Designing a nanobody against a DUF4878 domain-containing protein

Oily side chains, charged groups and exposed backbone lie close together at this site on the DUF4878 domain-containing protein of Methanofollis fontis. A binder must cover the nonpolar surface without leaving polar groups stripped of water and lacking a partner. All structures and binding effects described here come from computer models and are not laboratory findings.

Target sequence: MNEDAIWDLLSADAQSKESKDSIYNTIYGIYSQGTKPYDYEITNIDETGAKAIVYVSIKSKVQGYKITSDLEVPFVFEDETWKIDDFVVLI

Starting nanobody (VHH): QVQLQESGGGLVQPGGSLRLSCAASGSISNFVRMGWYRQAPGKQRELVAAINIGGNTMYADSVKGRFTISRDNAKNTVYLQMNSLKPEDTAVYYCTAYDFRSGVLYWGQGTQVTVSS

Predicted starting complex, target first:
Amino acid sequence: MNEDAIWDLLSADAQSKESKDSIYNTIYGIYSQGTKPYDYEITNIDETGAKAIVYVSIKSKVQGYKITSDLEVPFVFEDETWKIDDFVVLI
Amino acid sequence: QVQLQESGGGLVQPGGSLRLSCAASGSISNFVRMGWYRQAPGKQRELVAAINIGGNTMYADSVKGRFTISRDNAKNTVYLQMNSLKPEDTAVYYCTAYDFRSGVLYWGQGTQVTVSS
């Protein structure tokens, strides 16, 4: 189940701000139907100590048209791996 | 509750510019994404542009490079600067806001943009 895997990718701080139900609602809400990613590019990475911001450009197909999303994804290094430090910025 | 008020639509010649505004009021603290959809007669509604609370943007490829979305958090207002307008941009433009906690997508009543000689 992709929801549990996504939860485990979140930092402790990001988990404290969200619930699994909120994440599940987002996965199965308006953004999961009809939007199909087909390409991405990491355009920059700003890393400072145990924190990083990864800049990603994502190309997606929607019924009848294409979109480009430009994301700044915050990461923190914890528990010996990089975790996503804020979920709401991805939506 | 939540109200979205669009403004700035109208009639403009090809190559011209318009700036749309959408002011949000009510219970808006959980808005993580605001943006614009458009619908032309006989066509499906499509996303034009969106901006989330972190400043991340999304554009339909048909408008990228010509339209710019921005957000003023102090005024709870989202703007769409529309440059190099084409007749194909003629549509009703709807402001939207997504409330992450409730899962509700809010819609404005729409504003007409007409690009014609």

Residues are numbered sequentially along each chain, without an antibody numbering scheme. Every substitution is in the binder, and each variant is made from and compared with the baseline, the best design so far.

1. Problem: Binder M58, in CDR2, rests against target I67 and S69. What follows from M to A at position 58? Solution: The variant underperforms in silico. Alanine reaches only S69, and binder L47 loses its backbone hydrogen bond to target Y65. The shorter side chain probably leaves I67 less well covered in this pose.

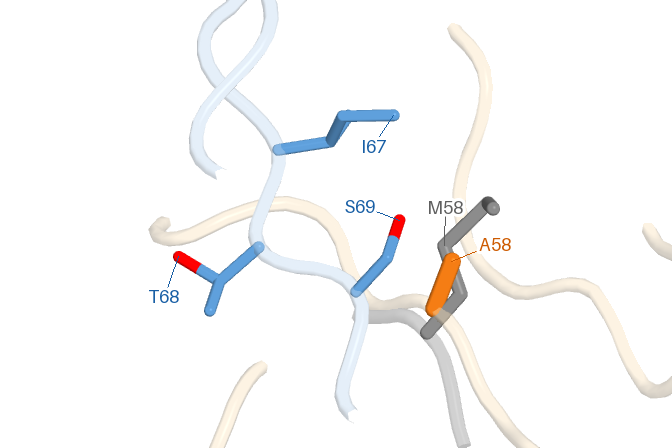
M to A at position 58 beside target I67, T68 and S69, with the old side chain gray, the new one orange and target residues blue. Dashes in these pictures mark polar contacts in a single prediction; the text counts only contacts that most of the models share.

2. Problem: Binder G103, in CDR3, has no lasting contact with the target. What does G to N at position 103 do? Solution: Predicted binding is essentially unchanged, and glycine stays. The asparagine only grazes target N25 and T26, apparently too lightly to matter.

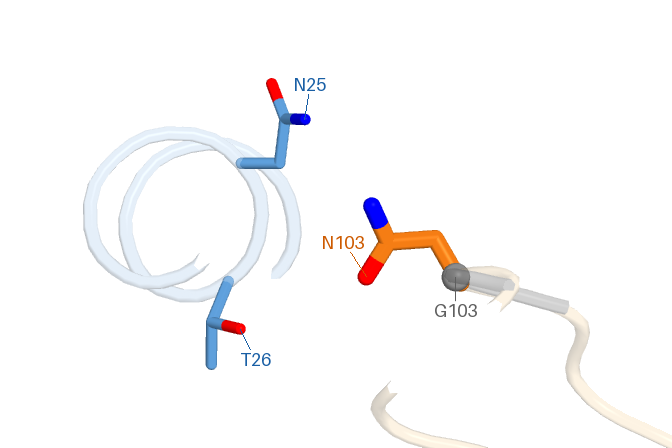
G to N at position 103, with target N25 and T26.

3. Problem: Binder N56, in CDR2, lies against target L71 and hydrogen-bonds to the backbone of E72 and V89. How does N to F at position 56 fare? Solution: Predicted binding is much weaker, and the model finds no reliable placement for the binder. A phenyl ring cannot replace the amide's hydrogen bonds and may be too bulky here.

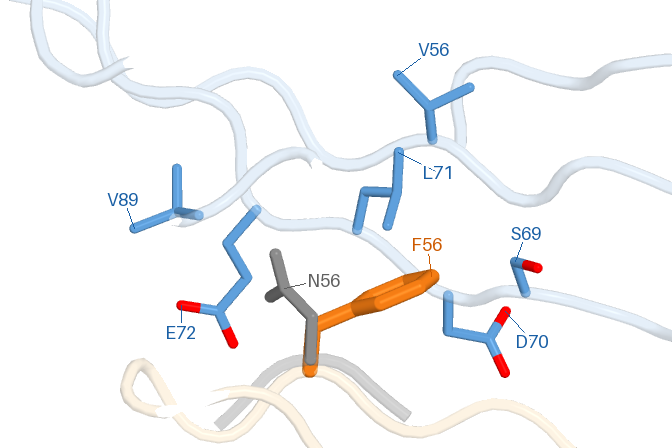
N to F at position 56, laid onto the earlier design's pose, near target L71, E72 and V89.

4. Problem: Binder R33, in CDR1, touches target I91 and hydrogen-bonds to its backbone, while Y98, in CDR3, brushes target T26 and I91. What comes of R to G at position 33 with Y to F at position 98? Solution: The pair underperforms in silico, with no dependable pose. Losing arginine's hold on I91 is a plausible cause, but the tyrosine hydroxyl disappears too.

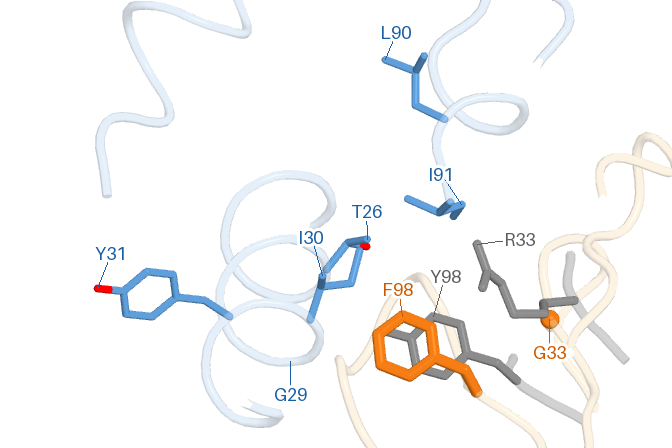
R to G at position 33 and Y to F at position 98, near target T26, G29, I30 and I91.

5. Problem: Binder N52, in CDR2, touches target V89 and hydrogen-bonds to its backbone, and Y98 skims target T26 and I91. What about N to M at position 52 with Y to I at position 98? Solution: Predicted binding is weaker, and the binder's placement is uncertain. Methionine cannot reproduce the amide's bond, which may matter, although the isoleucine could share responsibility.

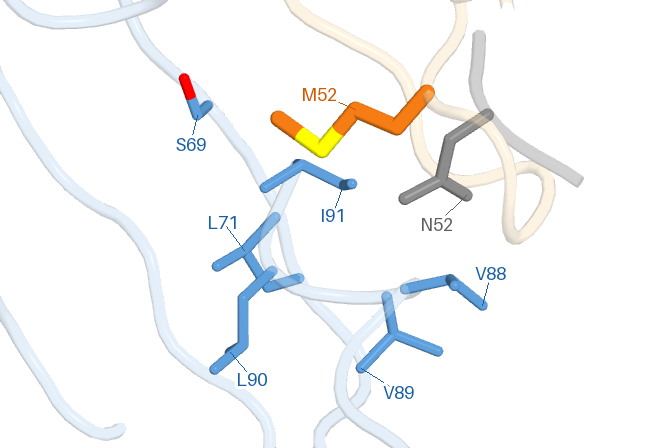
N to M at position 52, with target L71, V88, V89 and I91.

6. Problem: Binder I53, in CDR2, scarcely meets target V88, and Y98 is similarly light on target T26 and I91. What happens with I to F at position 53 and Y to L at position 98? Solution: This variant underperforms badly in silico and yields no trustworthy pose. Such faint original contacts do not explain the loss; either residue might help shape the binder's loops.

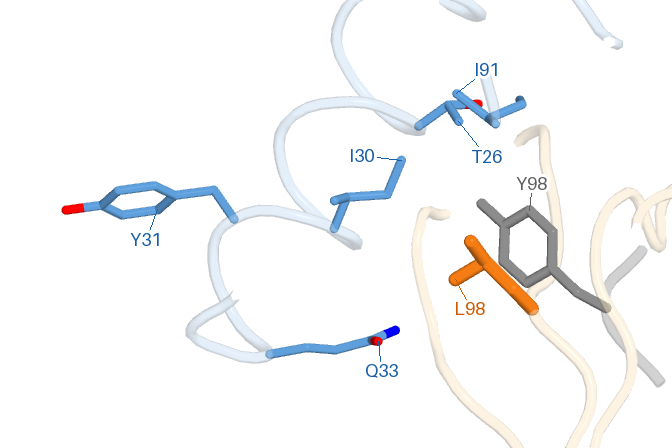
Y to L at position 98, with target T26, I30, Q33 and I91.

7. Problem: Binder N56 bonds to the backbone of target E72 and V89, and F100, in CDR3, contacts target E18, S22, T26, F87, V88 and I91. How do N to W at position 56 and F to S at position 100 fare together? Solution: Predicted binding is far weaker, with no convincing pose. Tryptophan may repeat phenylalanine's difficulty at 56, while serine is too small to cover the surface under F100.

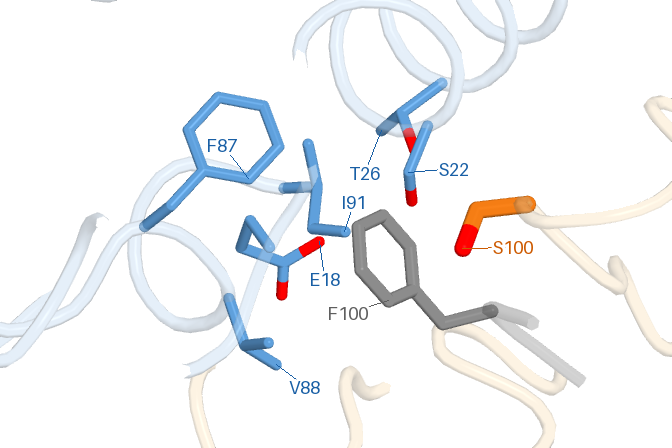
F to S at position 100, with target E18, S22, T26, F87, V88 and I91.

8. Problem: Binder G54, in CDR2, only just reaches target V89. What results from G to R at position 54? Solution: The variant outperforms in silico and becomes the baseline. Arginine lies along target V88 and V89 and forms a salt bridge with D86, so its hydrocarbon stem and charged tip both seem well matched. The pose also shifts, bringing binder F31 against target F87 and I91 and letting binder R33 bond to target Q33.

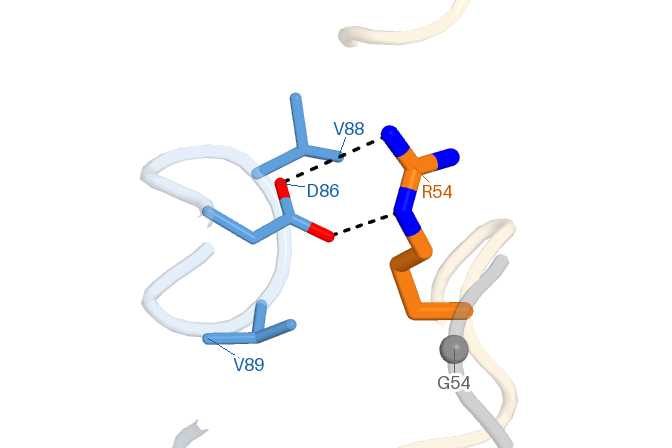
G to R at position 54, with target D86, V88 and V89.

9. Problem: Binder Y59, in CDR2, pairs backbone to backbone with target T68, and G103 has no stable partner. What do Y to R at position 59 and G to N at position 103 bring? Solution: Predicted binding is much stronger, and both substitutions are carried forward. R59 keeps the pairing, adds a bond to the T68 backbone and takes over a salt bridge with target D70 from binder K64. N103 bonds to the backbone of target N25. Arginine is the likelier contributor, since N103 alone made little difference, but that comparison preceded the shift in pose.

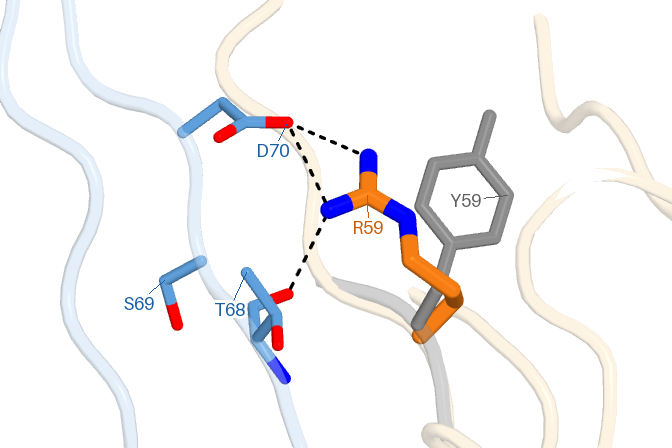
Y to R at position 59, with target T68, S69 and D70.

10. Problem: Binder R54 pairs with target D86 across V88 and V89, and F100 now covers target T26, G29, I30 and I91. What is the effect of R to M at position 54 with F to L at position 100? Solution: The variant underperforms by a wide margin in silico. Methionine retains only V89, and leucine only I91. Both the lost salt bridge and the lost helix packing could contribute.

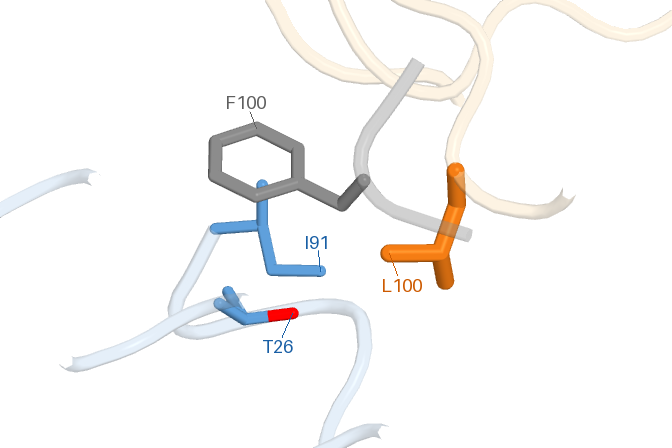
F to L at position 100, with the old binder laid onto the new pose, beside target T26 and I91.

11. Problem: Binder N52 now bonds to the backbone of target V88, V89 and I91, and N56 to that of E72 and V89. What follows from N to D at position 52 with N to G at position 56? Solution: Predicted binding is much weaker. Both new residues make only glancing contacts, and their positions lose all these bonds. A likely reason is that neither aspartate nor glycine has a side-chain donor for backbone carbonyls.

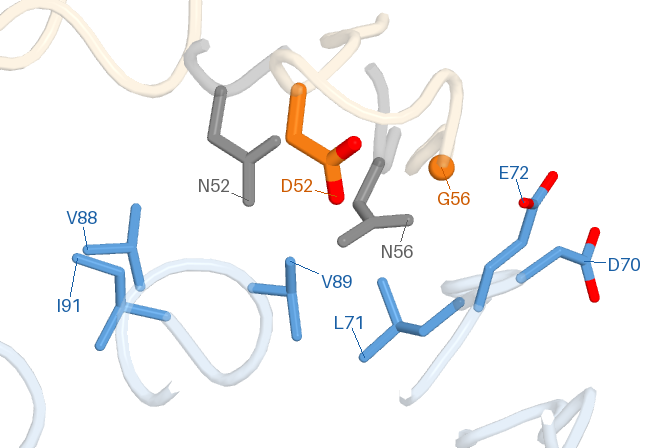
N to D at position 52 and N to G at position 56, with target D70, L71, E72, V88, V89 and I91.

12. Problem: Binder R59 engages target T68 and D70, while Y98 leans on target Q33. How do R to N at position 59 and Y to W at position 98 fare? Solution: In silico, the pair underperforms heavily. N59 keeps only the backbone pairing with T68, and binder K64 returns to D70. Tryptophan adds contact with target G29, but several hydrogen bonds vanish elsewhere. The result fits a useful role for R59 without clearing the tryptophan.

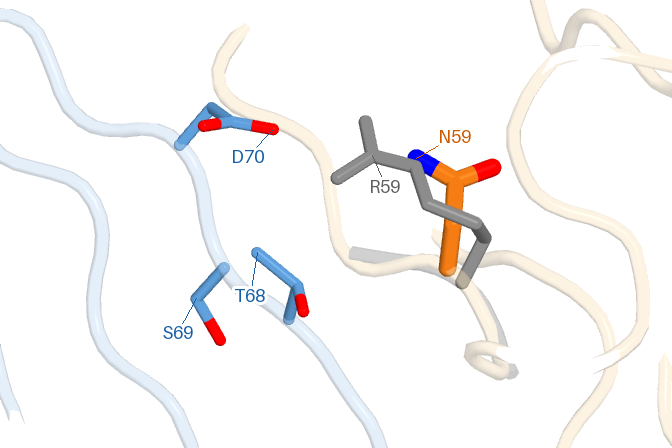
R to N at position 59, with target T68, S69 and D70.

13. Problem: Binder R33 bonds to target Q33 and the I91 backbone, and R54 engages target D86, V88 and V89. What comes of R to G at position 33 with R to A at position 54? Solution: Far weaker binding is predicted. Glycine holds no lasting contact, alanine touches only V89, and binder F31 loses target E18, F87 and V88. Removing two long polar side chains probably loosens this whole region.

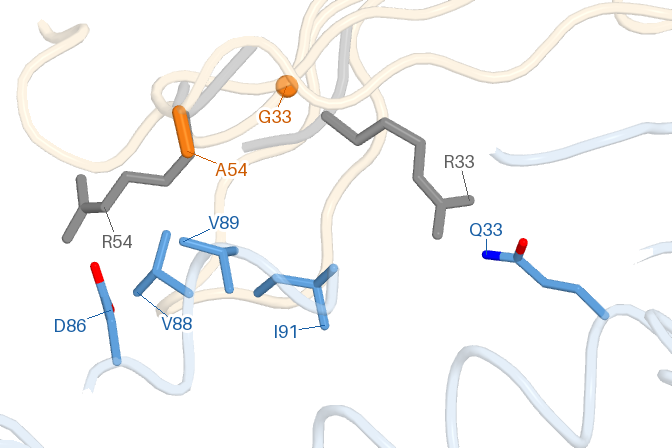
R to G at position 33 and R to A at position 54, with target Q33, D86, V88, V89 and I91.

14. Problem: Binder N30, in CDR1, grazes target V88 and I91, and M58 now rests only on target S69. What happens with N to R at position 30 and M to A at position 58? Solution: The variant outperforms in silico and is the new baseline. R30 forms a salt bridge with target E18, bonds to the K17 backbone and lies against V88, which plausibly explains the gain, though it is not tested alone. A58 still touches S69. Shortening this side chain may cost less than before because methionine had already left target I67.

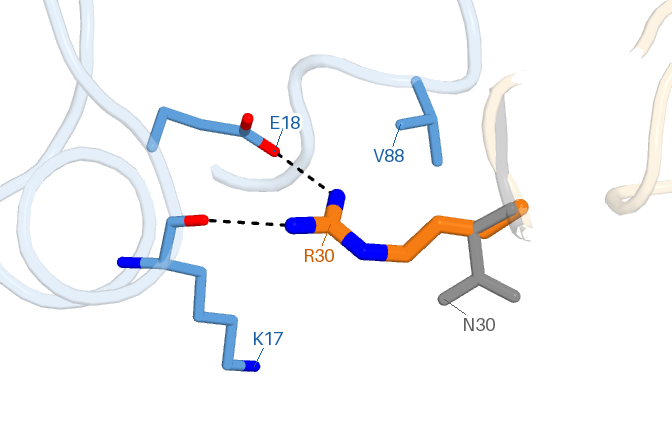
N to R at position 30, with target K17, E18 and V88.

15. Problem: Binder R54 pairs with target D86, and A58 touches target S69. What do R to Y at position 54 and A to Y at position 58 do? Solution: Predicted binding becomes much weaker. Y54 meets target E72, P74 and V89, while Y58 reaches target L71 and I91 and bonds to the latter's backbone. Binder R30 takes up D86, but loses its bond to target K17 and sits near that residue's like charge. The added packing apparently cannot make up for the disturbed polar contacts.

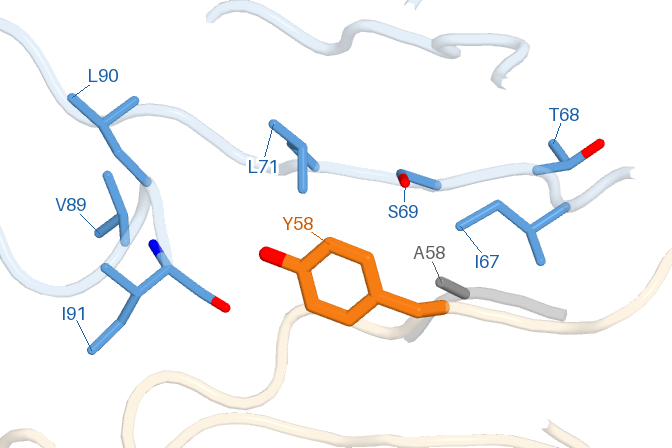
A to Y at position 58, with target S69, L71, V89 and I91.

16. Problem: Binder R30 engages target K17, E18 and V88, while R33 contacts target Q33 and I91. What about R to K at position 30 with R to G at position 33? Solution: This combination underperforms in silico. Lysine preserves the contacts at 30, whereas glycine loses those at 33, and binder R101 and N103 lose their bonds to target N25. Suspicion falls on the glycine, although it is never tried alone.

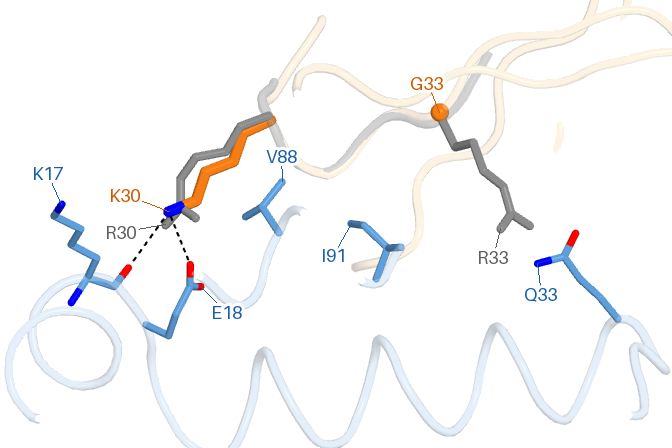
R to K at position 30 and R to G at position 33, with target K17, E18, Q33, V88 and I91.

17. Problem: Binder N103 bonds to the backbone of target N25 and touches Y28. What results from N to I at position 103? Solution: The variant performs about as well in silico, and asparagine stays. Isoleucine sits against N25 and Y28 without that bond, suggesting that this position accepts polar or nonpolar contact.

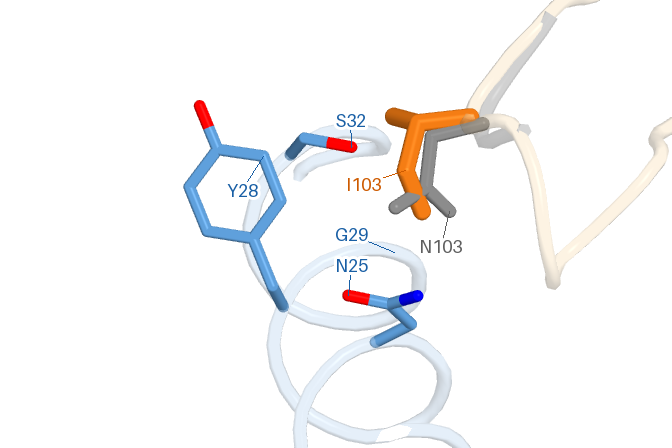
N to I at position 103, with target N25, Y28, G29 and S32.

18. Problem: Binder R33 hydrogen-bonds to target Q33 and rests on I91. How does R to K at position 33 fare? Solution: Predicted binding stays about level, so arginine is kept. Lysine still lies against I91 and bonds to its backbone in place of Q33. Either long, basic side chain seems to serve.

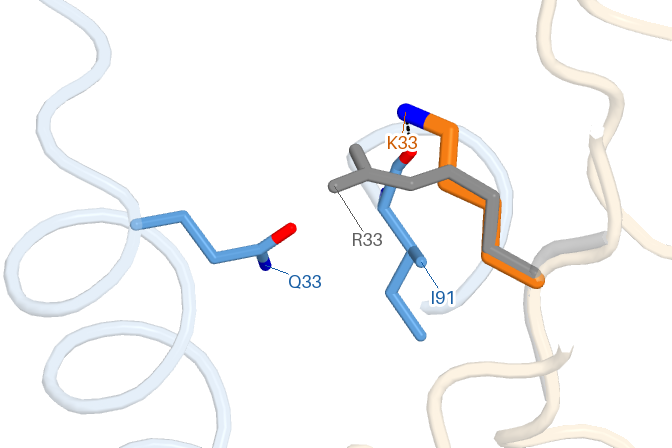
R to K at position 33, with target Q33 and I91.

The best design overall is variant 14, which carries R30, R54, A58, R59 and N103. Its interface is modelled with confidence, and its predicted binding is much stronger than that of the starting nanobody.

Final sequence: QVQLQESGGGLVQPGGSLRLSCAASGSISRFVRMGWYRQAPGKQRELVAAINIRGNTARADSVKGRFTISRDNAKNTVYLQMNSLKPEDTAVYYCTAYDFRSNVLYWGQGTQVTVSS

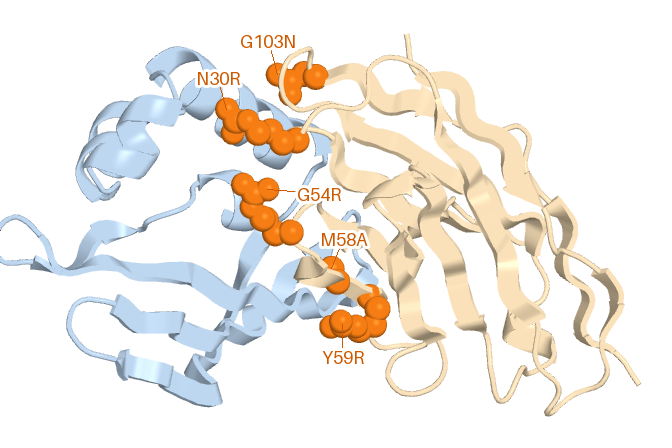
The whole final complex, with the target pale blue, the binder pale orange and side chains that differ from the start as orange spheres.

The predictions favor long, positive side chains that reach this target's acidic residues: binder R54 to target D86, R59 to D70 and R30 to E18. Only the arginine at 54 shows its benefit in a single substitution. Binder position 33 appears to want arginine or lysine against target I91.

The models also favor small amide donors at binder 52 and 56, near the backbone around target V89, and phenylalanine at binder 100 over target T26, G29, I30 and I91. Backbone pairing from binder T57, R59 and D61 to target D70, T68 and K66 runs along the strand. Tyrosine is the safest choice at binder 98, though its replacements all come with other changes. Position 103 is tolerant, and alanine at 58 seems to depend on its surroundings.

The changes to avoid, on these predictions, are bulky rings at binder 56, removal of the donor at 52, glycine at 33, smaller side chains at 100, and loss of the positive charge at 54 or 59. Most of these warnings rest on paired substitutions, so the share due to each remains uncertain.